# Fitting two helices to a Haloarculaceae nuclease

How does a small protein grip a surface that is largely polar and partly made of loops? That is the problem at this site on a nuclease from Haloarculaceae. Its strands present short side chains: valine, alanine, serine, threonine and aspartate. Its loops mix glycines, whose backbone is easy to reach, with charged and aromatic residues. Any polar group that a binder covers gives up contact with water and needs something in return.

The target sequence: MVFVALLTVLAGCSGAPEPGSAGPLPTGTANGSVPDGTTHEVTVVSVADGDTVDVRFANGTTDTVRLLGIDTPEVHVEVDPSQYEGFDDTEGVRSCLRAAGEDASGVVADRVDGETVTLAMDPESDGRGGYGRILGYLVHDGTNLNLALVEAGHARVYDSEFTLRSTFDSAEADARATDRGLWACG

The starting design, a 66-residue minibinder: PNPNREYTPEQEAELARLMARNIELWAQIFAVRQSDRSEAEKLALTAPLYRQIEETYEKIDAVYNQ

Modelled complex:
């Protein structure tokens, strides 16, 4: 008989603001629209971070998708607070943004890892941009995941050309105004 | 970036090489994540690949800013 001694981890953040008092990630069709364009049914085979997933297409080919129009805080390299307007570059802000990026990665993994989703292409995007990943929207349960992440304060809008830009800008402005998720870090 | 800027043939060739390198790096990261390795091993194997991707992004951006 082996006793497993579990260390009791106190839930230290109940009721207190966290870098990730993010809004709930919606389910259903609250705002799941995408522009008219090419779509693919894909299976998410792993989640690299909050804005990057690995997929398998119906024909069995595989690729990596960057969620178009958004940028979640870095988890694989050092965060750069200067990417967030008005944020100071301090240890506290860097730690807060890192935790926000880990939260974003977690909610994306919880939502779509192992799931079949729709990959929707944007007619104003050239498919991979200049950096080598497929750019697109993921739709799951009628929800545009890219937009939902901005609404919840898990991601900033990435400055690029895409059809839903004004909708994304409005969602970011609301998340900023309410200090949602990562926006509580600055 | 200026979407209407014309790039020289040399700049276009360099951007194509850098994009091909990034596609390869992302494929290597994908293969590591799909492997049977532990999460600690996956992290150790992918960390240098992420750094190489960042270096390639810097080179791509340098071409765009020439």
């Amino acid at each position: 008989m082996v006793f497993v001694a579990l260390l009791t981890v106190l839930a230290g953040c109940s009721g207190a603001p966290e870098p990730g008092s993010a809004g709930p990630l919606p389910t259903g069709t609250a705002n799941g629209s995408v522009p008219d364009g090419t779509t693919h049914e894909v299976t998410v085979v792993s989640v690299a971070d909050g804005d990057t997933v690995d997929v398998r297409f119906a024909n069995g080919t595989t690729d990596t998708v960057r969620l178009l129009g958004i940028d979640t805080p870095e988890v694989h390299v050092e965060v750069d607070p200067s990417q967030y307007e008005g944020f100071d570059d301090t240890e506290g802000v860097r730690s807060c943004l890192r935790a926000a990026g880990e939260d974003a990665s977690g909610v994306v993994a919880d939502r779509v890892d192992g799931e079949t989703v729709t990959l929707a292409m944007d007619p104003e995007s050239d498919g991979r941009g200049g950096y080598g990943r497929i750019l697109g929207y993921l739709v799951h349960d009628g929800t545009n995941l890219n937009l939902a992440l901005v609404e919840a304060g898990h991601a900033r809008v990435y400055d690029s050309e895409f059809t839903l830009r004004s909708t994304f800008d409005s969602a970011e402005a609301d998340a900023r105004a309410t200090d949602r998720g990562l926006w509580a870090c600055g | 970036p200026n979407p209407n800027r014309e790039y020289t043939p040399e700049q276009e060739a360099e951007l194509a090489r850098l994009m091909a390198r990034n596609i390869e790096l992302w494929a290597q990261i994908f293969a590591v994540r799909q492997s049977d390795r532990s999460e600690a091993e996956k992290l150790a194997l992918t960390a240098p690949l992420y750094r190489q991707i960042e270096e390639t992004y810097e080179k791509i951006d340098a071409v765009y800013n020439q």

Each variant is compared with the parent sequence, meaning the best design up to that point. All structures and binding changes here come from a computational model, and none has been measured.

## The glycine-rich loop and the strands

The first variant combines I23S and E54M. In the parent, Ile23 on the binder's first helix rests against target Gly132, while Glu54 on the second helix touches target Val77 and sits near the like-charged Glu74. The prediction is a large loss in affinity. The model cannot place the variant reliably, so its new contacts are unknown. Losing the nonpolar cover over Gly132 may outweigh any relief of charge repulsion.

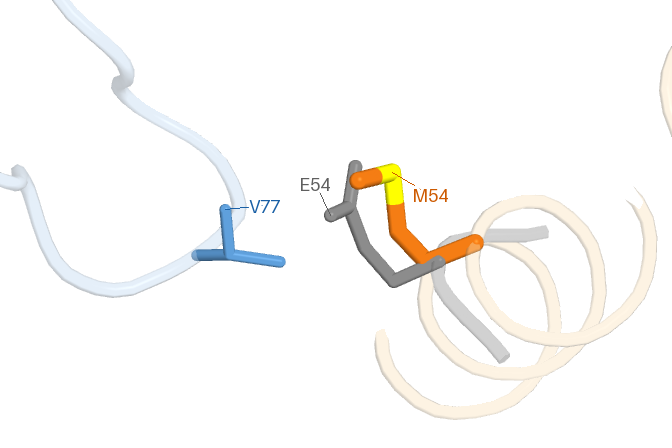
E54M beside target Val77, with the old side chain in gray, the new one in orange and the target in blue. Only one of the repeated predictions is pictured each time, with dashes for its possible hydrogen bonds; the text goes by what most predictions agree on, which may be fewer bonds.

M19F and D61G change binder Met19, which lies against target Arg128 and Gly132, and binder Asp61, which hydrogen-bonds to target Tyr131. With this pair, the modelled hold on the target loosens sharply. No dependable binding geometry emerges. A rigid ring may fit poorly against the loop, and glycine both removes a hydrogen-bonding side chain and tends to destabilize helices.

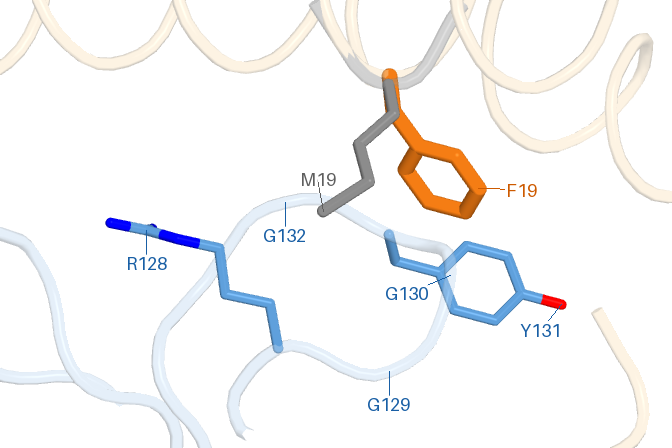
M19F laid onto the parent's pose, with the target loop from Arg128 to Gly132.

F30E and Y64M replace two aromatic residues. Binder Phe30 covers Val45, Asp54 and Thr62 on the target's strands, and binder Tyr64 leans on target Tyr131. Carrying both substitutions, the binder is predicted to attach far less firmly. Its position is uncertain, but glutamate would plausibly be unwelcome beside the target's negative Asp54.

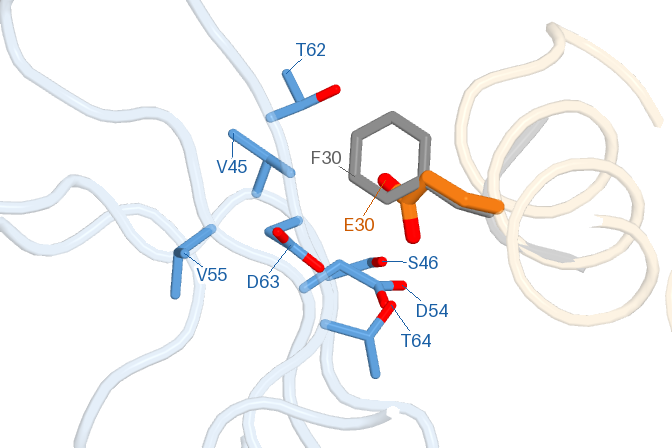
F30E laid onto the parent's pose, near target Val45, Asp54 and Thr62.

E54K and Y57N both fall on the second helix. Binder Glu54 neighbors target Val77 and Glu74, while binder Tyr57 touches target Tyr131 and hydrogen-bonds to Arg133. Relative to the parent sequence, the computed association is much weaker. There is no trustworthy structure to explain why. Lysine near Glu74 looks attractive on paper, but any benefit may be lost when small, polar asparagine faces the target's tyrosine ring.

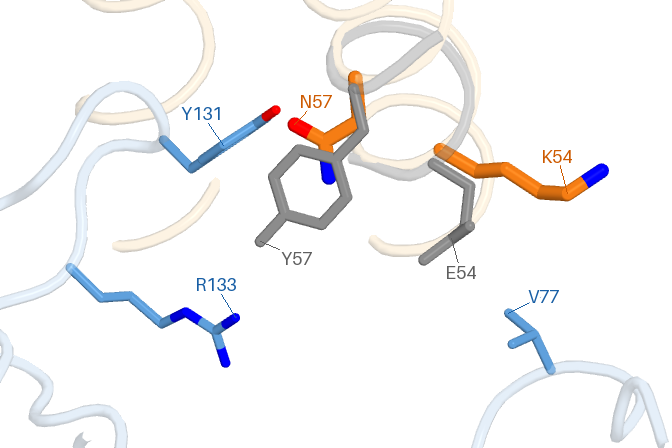
Y57N and E54K laid onto the parent's pose, with target Val77, Tyr131 and Arg133.

F30H and Y57F alter the binder's ring over the strands and its ring beside target Tyr131 and Arg133. Together they are expected to weaken the complex greatly. The model finds no convincing arrangement. Histidine is smaller and more polar than phenylalanine and may cover the strands poorly, though the loss of the Tyr57 hydroxyl could also contribute.

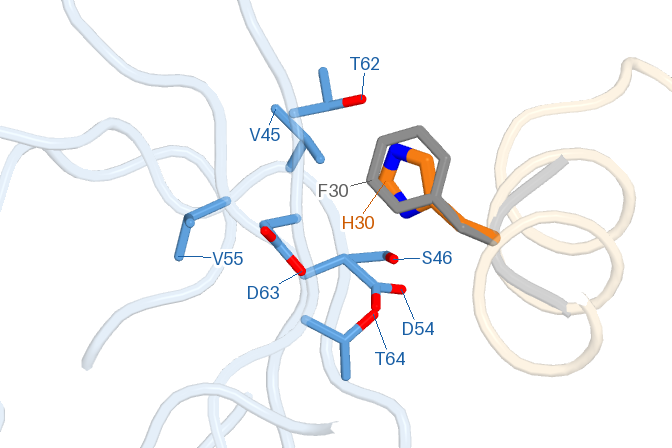
F30H laid onto the parent's pose, near target Val45, Asp54 and Thr62.

## Around target Tyr131 and Val45

Y57W and I60M replace binder Tyr57 and Ile60, which both press against target Tyr131. The change hurts predicted binding. The new contacts cannot be read with confidence, but a bulkier ring and a longer, unbranched chain may fit less neatly around that tyrosine.

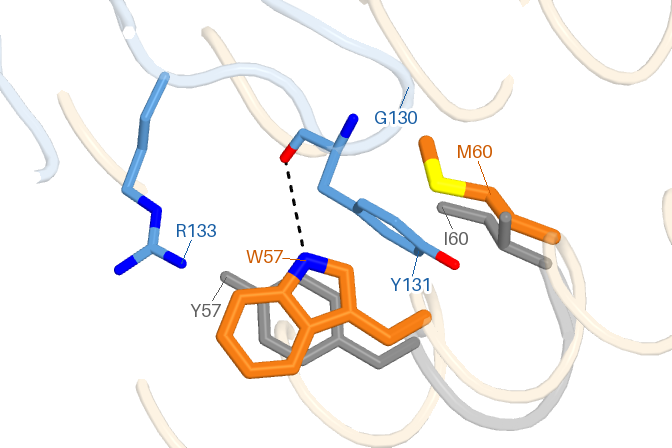
Y57W and I60M with target Gly130, Tyr131 and Arg133.

Q34W comes with Y57K. Binder Gln34 hydrogen-bonds to the backbone of target Val45, while Tyr57 meets target Tyr131 and Arg133. This variant shows a large loss in computed affinity, and its placement is unresolved. Lysine could be repelled by Arg133, and tryptophan may be too bulky beside the strand.

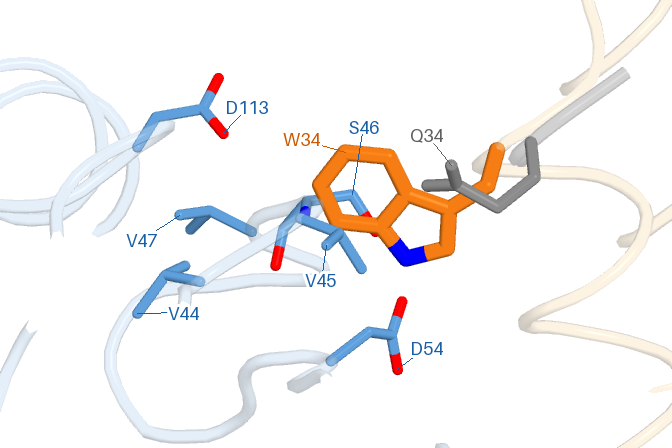
Q34W laid onto the parent's pose, near target Val45, Ser46 and Val47.

M19Q and N22Q put glutamines on the first helix, where Met19 touches target Arg128 and Gly132 and Asn22 hydrogen-bonds to the backbone of target Tyr131. With these substitutions, the predicted grip loosens. No reliable structure supports an explanation, though binder position 19 may prefer a nonpolar chain against the loop.

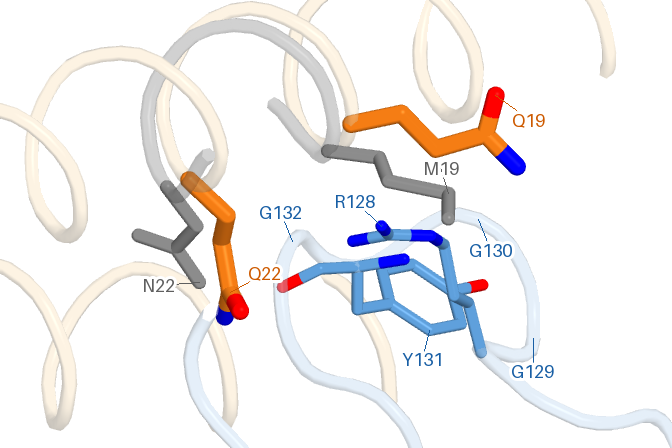
M19Q and N22Q beside the target loop from Arg128 to Gly132.

Y57L and I60V shrink the binder's Tyr57 and Ile60, both neighbors of target Tyr131. The resulting binder is expected to attach less firmly. Where it sits is unclear, but trimming both side chains at once may leave the target's ring less well covered.

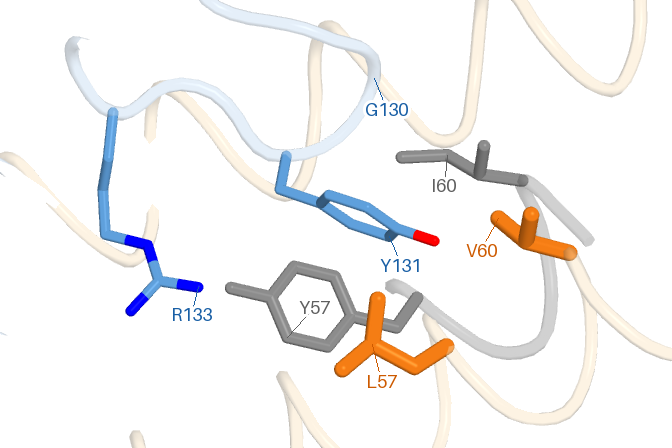
Y57L and I60V with target Gly130, Tyr131 and Arg133.

F30Y and Q34V act at the strands, where binder Phe30 spans target Val45, Asp54 and Thr62 and binder Gln34 bonds to the Val45 backbone. Compared with the parent, the modelled association weakens, with no well-defined geometry. The added hydroxyl may be awkward to bury, and valine is a poor helix former. The starting design remains the parent sequence.

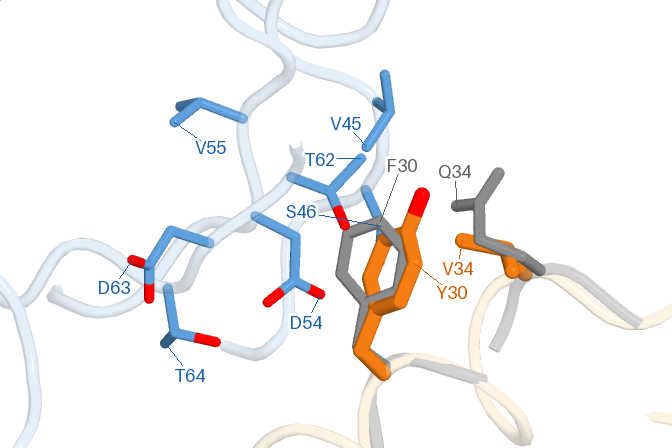
F30Y and Q34V with target strand residues including Val45, Asp54 and Thr62.

A27Q and Q34M also lie on the first helix. Binder Ala27 has no consistent contact with the target, and Gln34 has its hydrogen bond to the target's Val45 backbone. The pair is expected to strengthen the complex, and both substitutions are carried forward. Gln27 makes no lasting contact either, and Met34 only grazes target Val45 and Ser46, so the contacts do not explain the gain. They do suggest that the Gln34 hydrogen bond is dispensable.

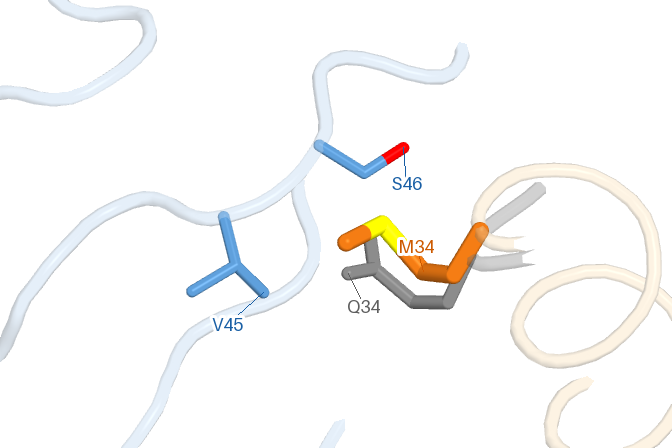
Q34M beside target Val45 and Ser46.

## Along the binder's first helix

M19Q is now paired with R33Y. In the new parent, binder Met19 touches target Gly130, while binder Arg33 hydrogen-bonds to target Ser46 and the Val47 backbone and rests on Ala48. The change badly hurts predicted binding, leaving no credible placement. Tyrosine probably cannot reproduce arginine's hydrogen bonds, but M19Q has already appeared in a weaker variant and may share the blame.

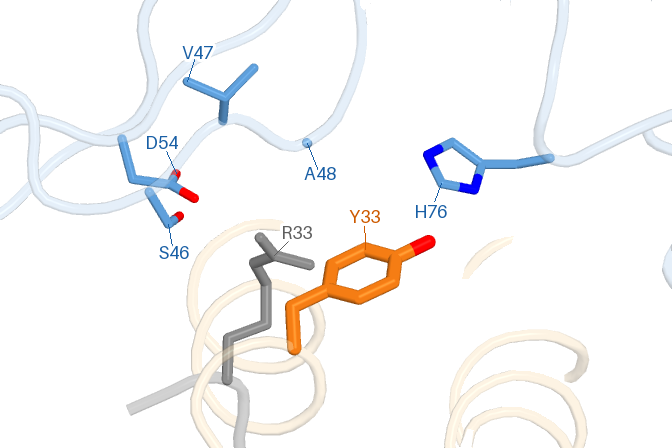
R33Y with target residues including Ser46, Val47 and Ala48.

N22D and K59Q change binder Asn22, hydrogen-bonded to the target's Tyr131 backbone, and binder Lys59, a second-helix residue with no regular target contact. The prediction is a large gain in affinity, and this variant becomes the parent sequence.

Asp22 lies against target Gly132 and hydrogen-bonds to its backbone, while Gln59 still has no steady partner. Elsewhere, binder Met19 gains contact with target Tyr131, and binder Tyr64 bonds to the target's Gly130 backbone. A carboxylate is a good acceptor for backbone NH groups, which may help seat the loop. Both substitutions also make the binder more negative, and their effects cannot be separated.

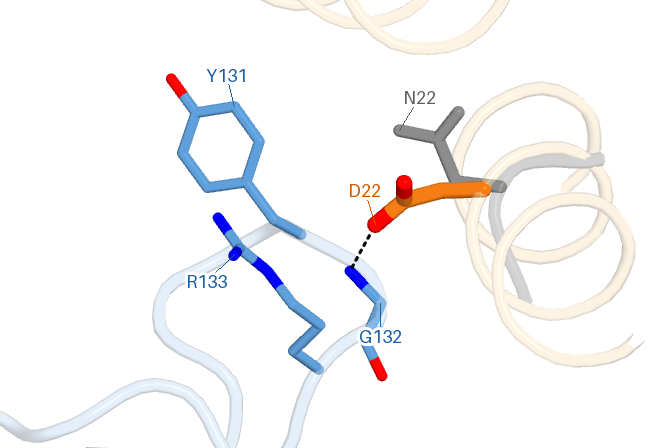
N22D beside target Tyr131, Gly132 and Arg133.

M19I and D22E face the same loop. Binder Met19 touches target Gly130 and Tyr131, and binder Asp22 engages target Gly132. With this pair, the modelled hold tightens, and both substitutions are kept. Ile19 rests on Tyr131, while Glu22 retains the Gly132 backbone bond and also reaches Tyr131. Binder Arg33 regains contact with target Ala48. Glutamate's extra methylene may add packing without sacrificing the hydrogen bond, though isoleucine could contribute as much.

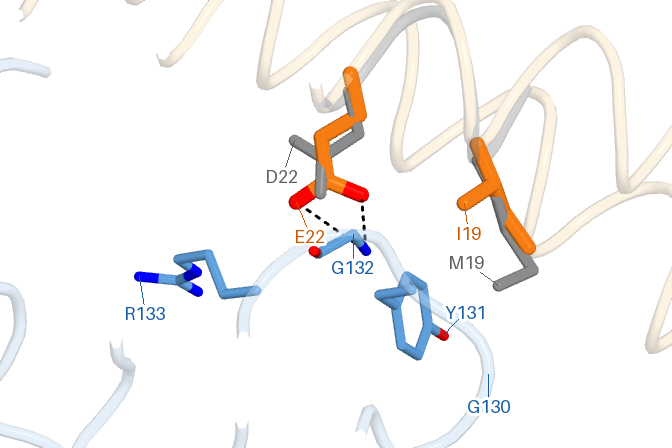
D22E and M19I with the target loop from Gly130 to Arg133.

## The binder's aromatic residues and their neighbors

W26E and Y57E replace binder Trp26, which spans target Thr52, Thr64 and Arg133, and binder Tyr57, which meets target Tyr131 and Arg133. Carrying these glutamates, the binder is predicted to attach far less firmly. The model settles on no clear pose. Possible attraction to Arg133 seems a poor exchange for so much nonpolar surface.

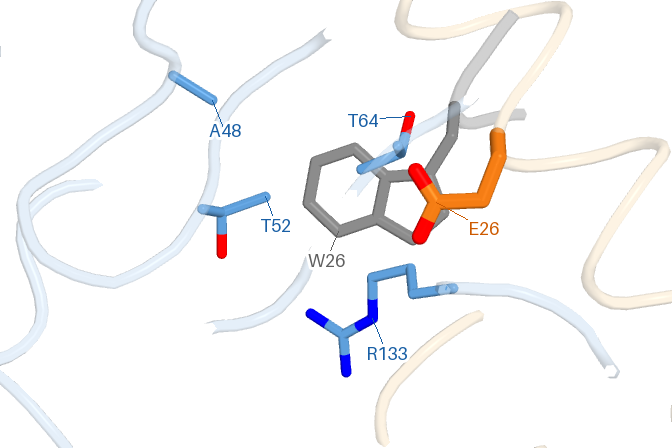
W26E with target Ala48, Thr52, Thr64 and Arg133.

Y57V and D61S shorten two binder residues around target Tyr131: Tyr57, which lies against it and bonds to Arg133, and Asp61, which hydrogen-bonds to it. The computed association is about the same as the parent's, and the parent is retained. Val57 still touches Tyr131, and Ser61 keeps the hydrogen bond. Elsewhere, binder Arg33 loses contact with target Ala48, and binder Glu54 is no longer close to target Glu74. Small gains and losses may cancel, but in this setting neither the ring at position 57 nor its bond to Arg133 appears essential.

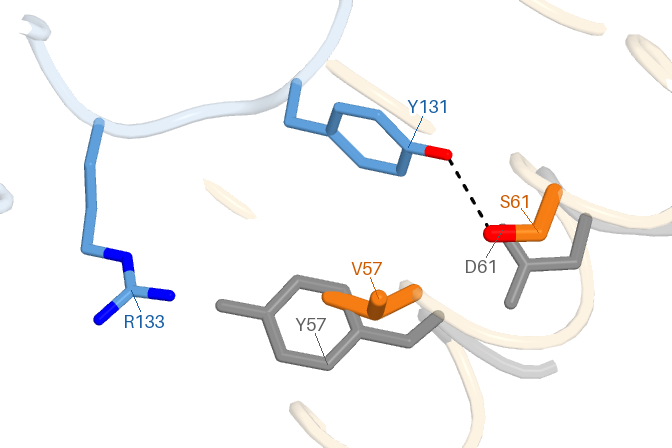
Y57V and D61S beside target Tyr131 and Arg133.

Y50E and I60L sit on the second helix. Binder Tyr50 both rests on and hydrogen-bonds to target His76, and binder Ile60 touches target Tyr131. These substitutions are expected to weaken the complex greatly, and the new contacts are uncertain. Glutamate may be unable to replace the ring against His76, while leucine's different branching could disturb the fit at Tyr131.

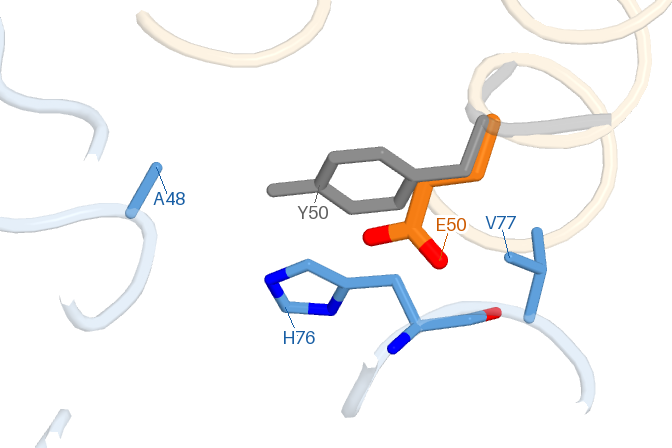
Y50E laid onto the parent's pose, with target Ala48, His76 and Val77.

I23V and F30L put smaller nonpolar side chains in place of binder Ile23, over target Gly132, and binder Phe30, over target Val45, Ser46, Asp54 and Thr62. The change severely hurts predicted binding and is not kept.

The binder shifts, with Val23 touching target Tyr131 and Gly132, and Leu30 touching target Asp54 and Asp63. Binder Arg33 gains a salt bridge to Asp54, and binder Met34 settles against Val45 and Asp54. However, binder Glu22 loses its hold on Gly132, and binder Trp26 leaves target Thr52. The larger side chains probably keep the helix in register, and the new contacts do not appear to compensate.

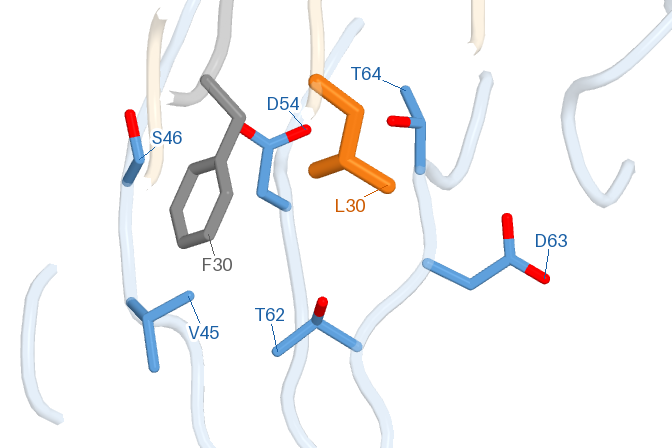
F30L with target strand residues including Val45, Asp54, Thr62 and Asp63.

## The whole interface

The best design overall carries M19I, N22E, A27Q, Q34M and K59Q, and is predicted to bind far better than the starting design, with a confidently modelled interface.

Its sequence: PNPNREYTPEQEAELARLIAREIELWQQIFAVRMSDRSEAEKLALTAPLYRQIEETYEQIDAVYNQ

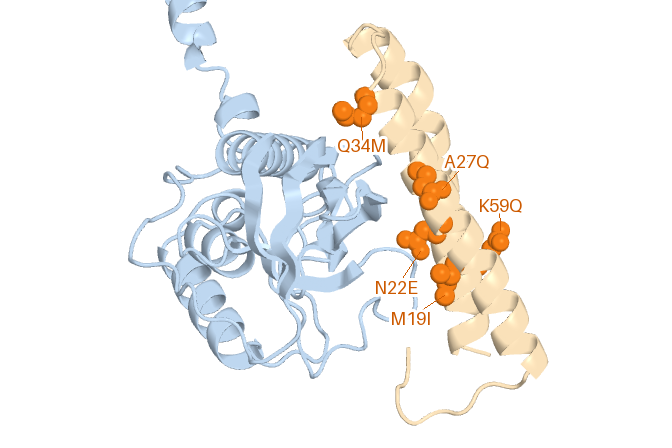
The whole final complex, with the target in pale blue, the binder in pale orange and the side chains that differ from the start as orange spheres.

Because every substitution comes with a partner, the lessons for single positions are inferences. Over the target's strands, the predictions favor large, mostly nonpolar rings at binder Trp26 and Phe30, with Arg33 supplying hydrogen bonds. Binder position 34 can do without its hydrogen bond, while Tyr50 seems worth keeping against target His76.

At the glycine-rich loop, they favor an acidic residue at binder position 22 that reaches the target's Gly132 backbone, flanked by aliphatic Ile19 and Ile23. Target Tyr131 is best surrounded by binder Ile60, Tyr64, a packing side chain at 57 and a hydrogen-bonding one at 61. Valine with serine is tolerated at those last two positions, although every other variant that changes Tyr57 fares worse.

The predictions argue against replacing interface rings with charged or small polar residues, putting glycine in the helix, or shrinking Ile23 and Phe30 together. They favor a binder that covers this polar surface with well-fitted nonpolar side chains and places its charged groups where the target's backbone can hydrogen-bond to them.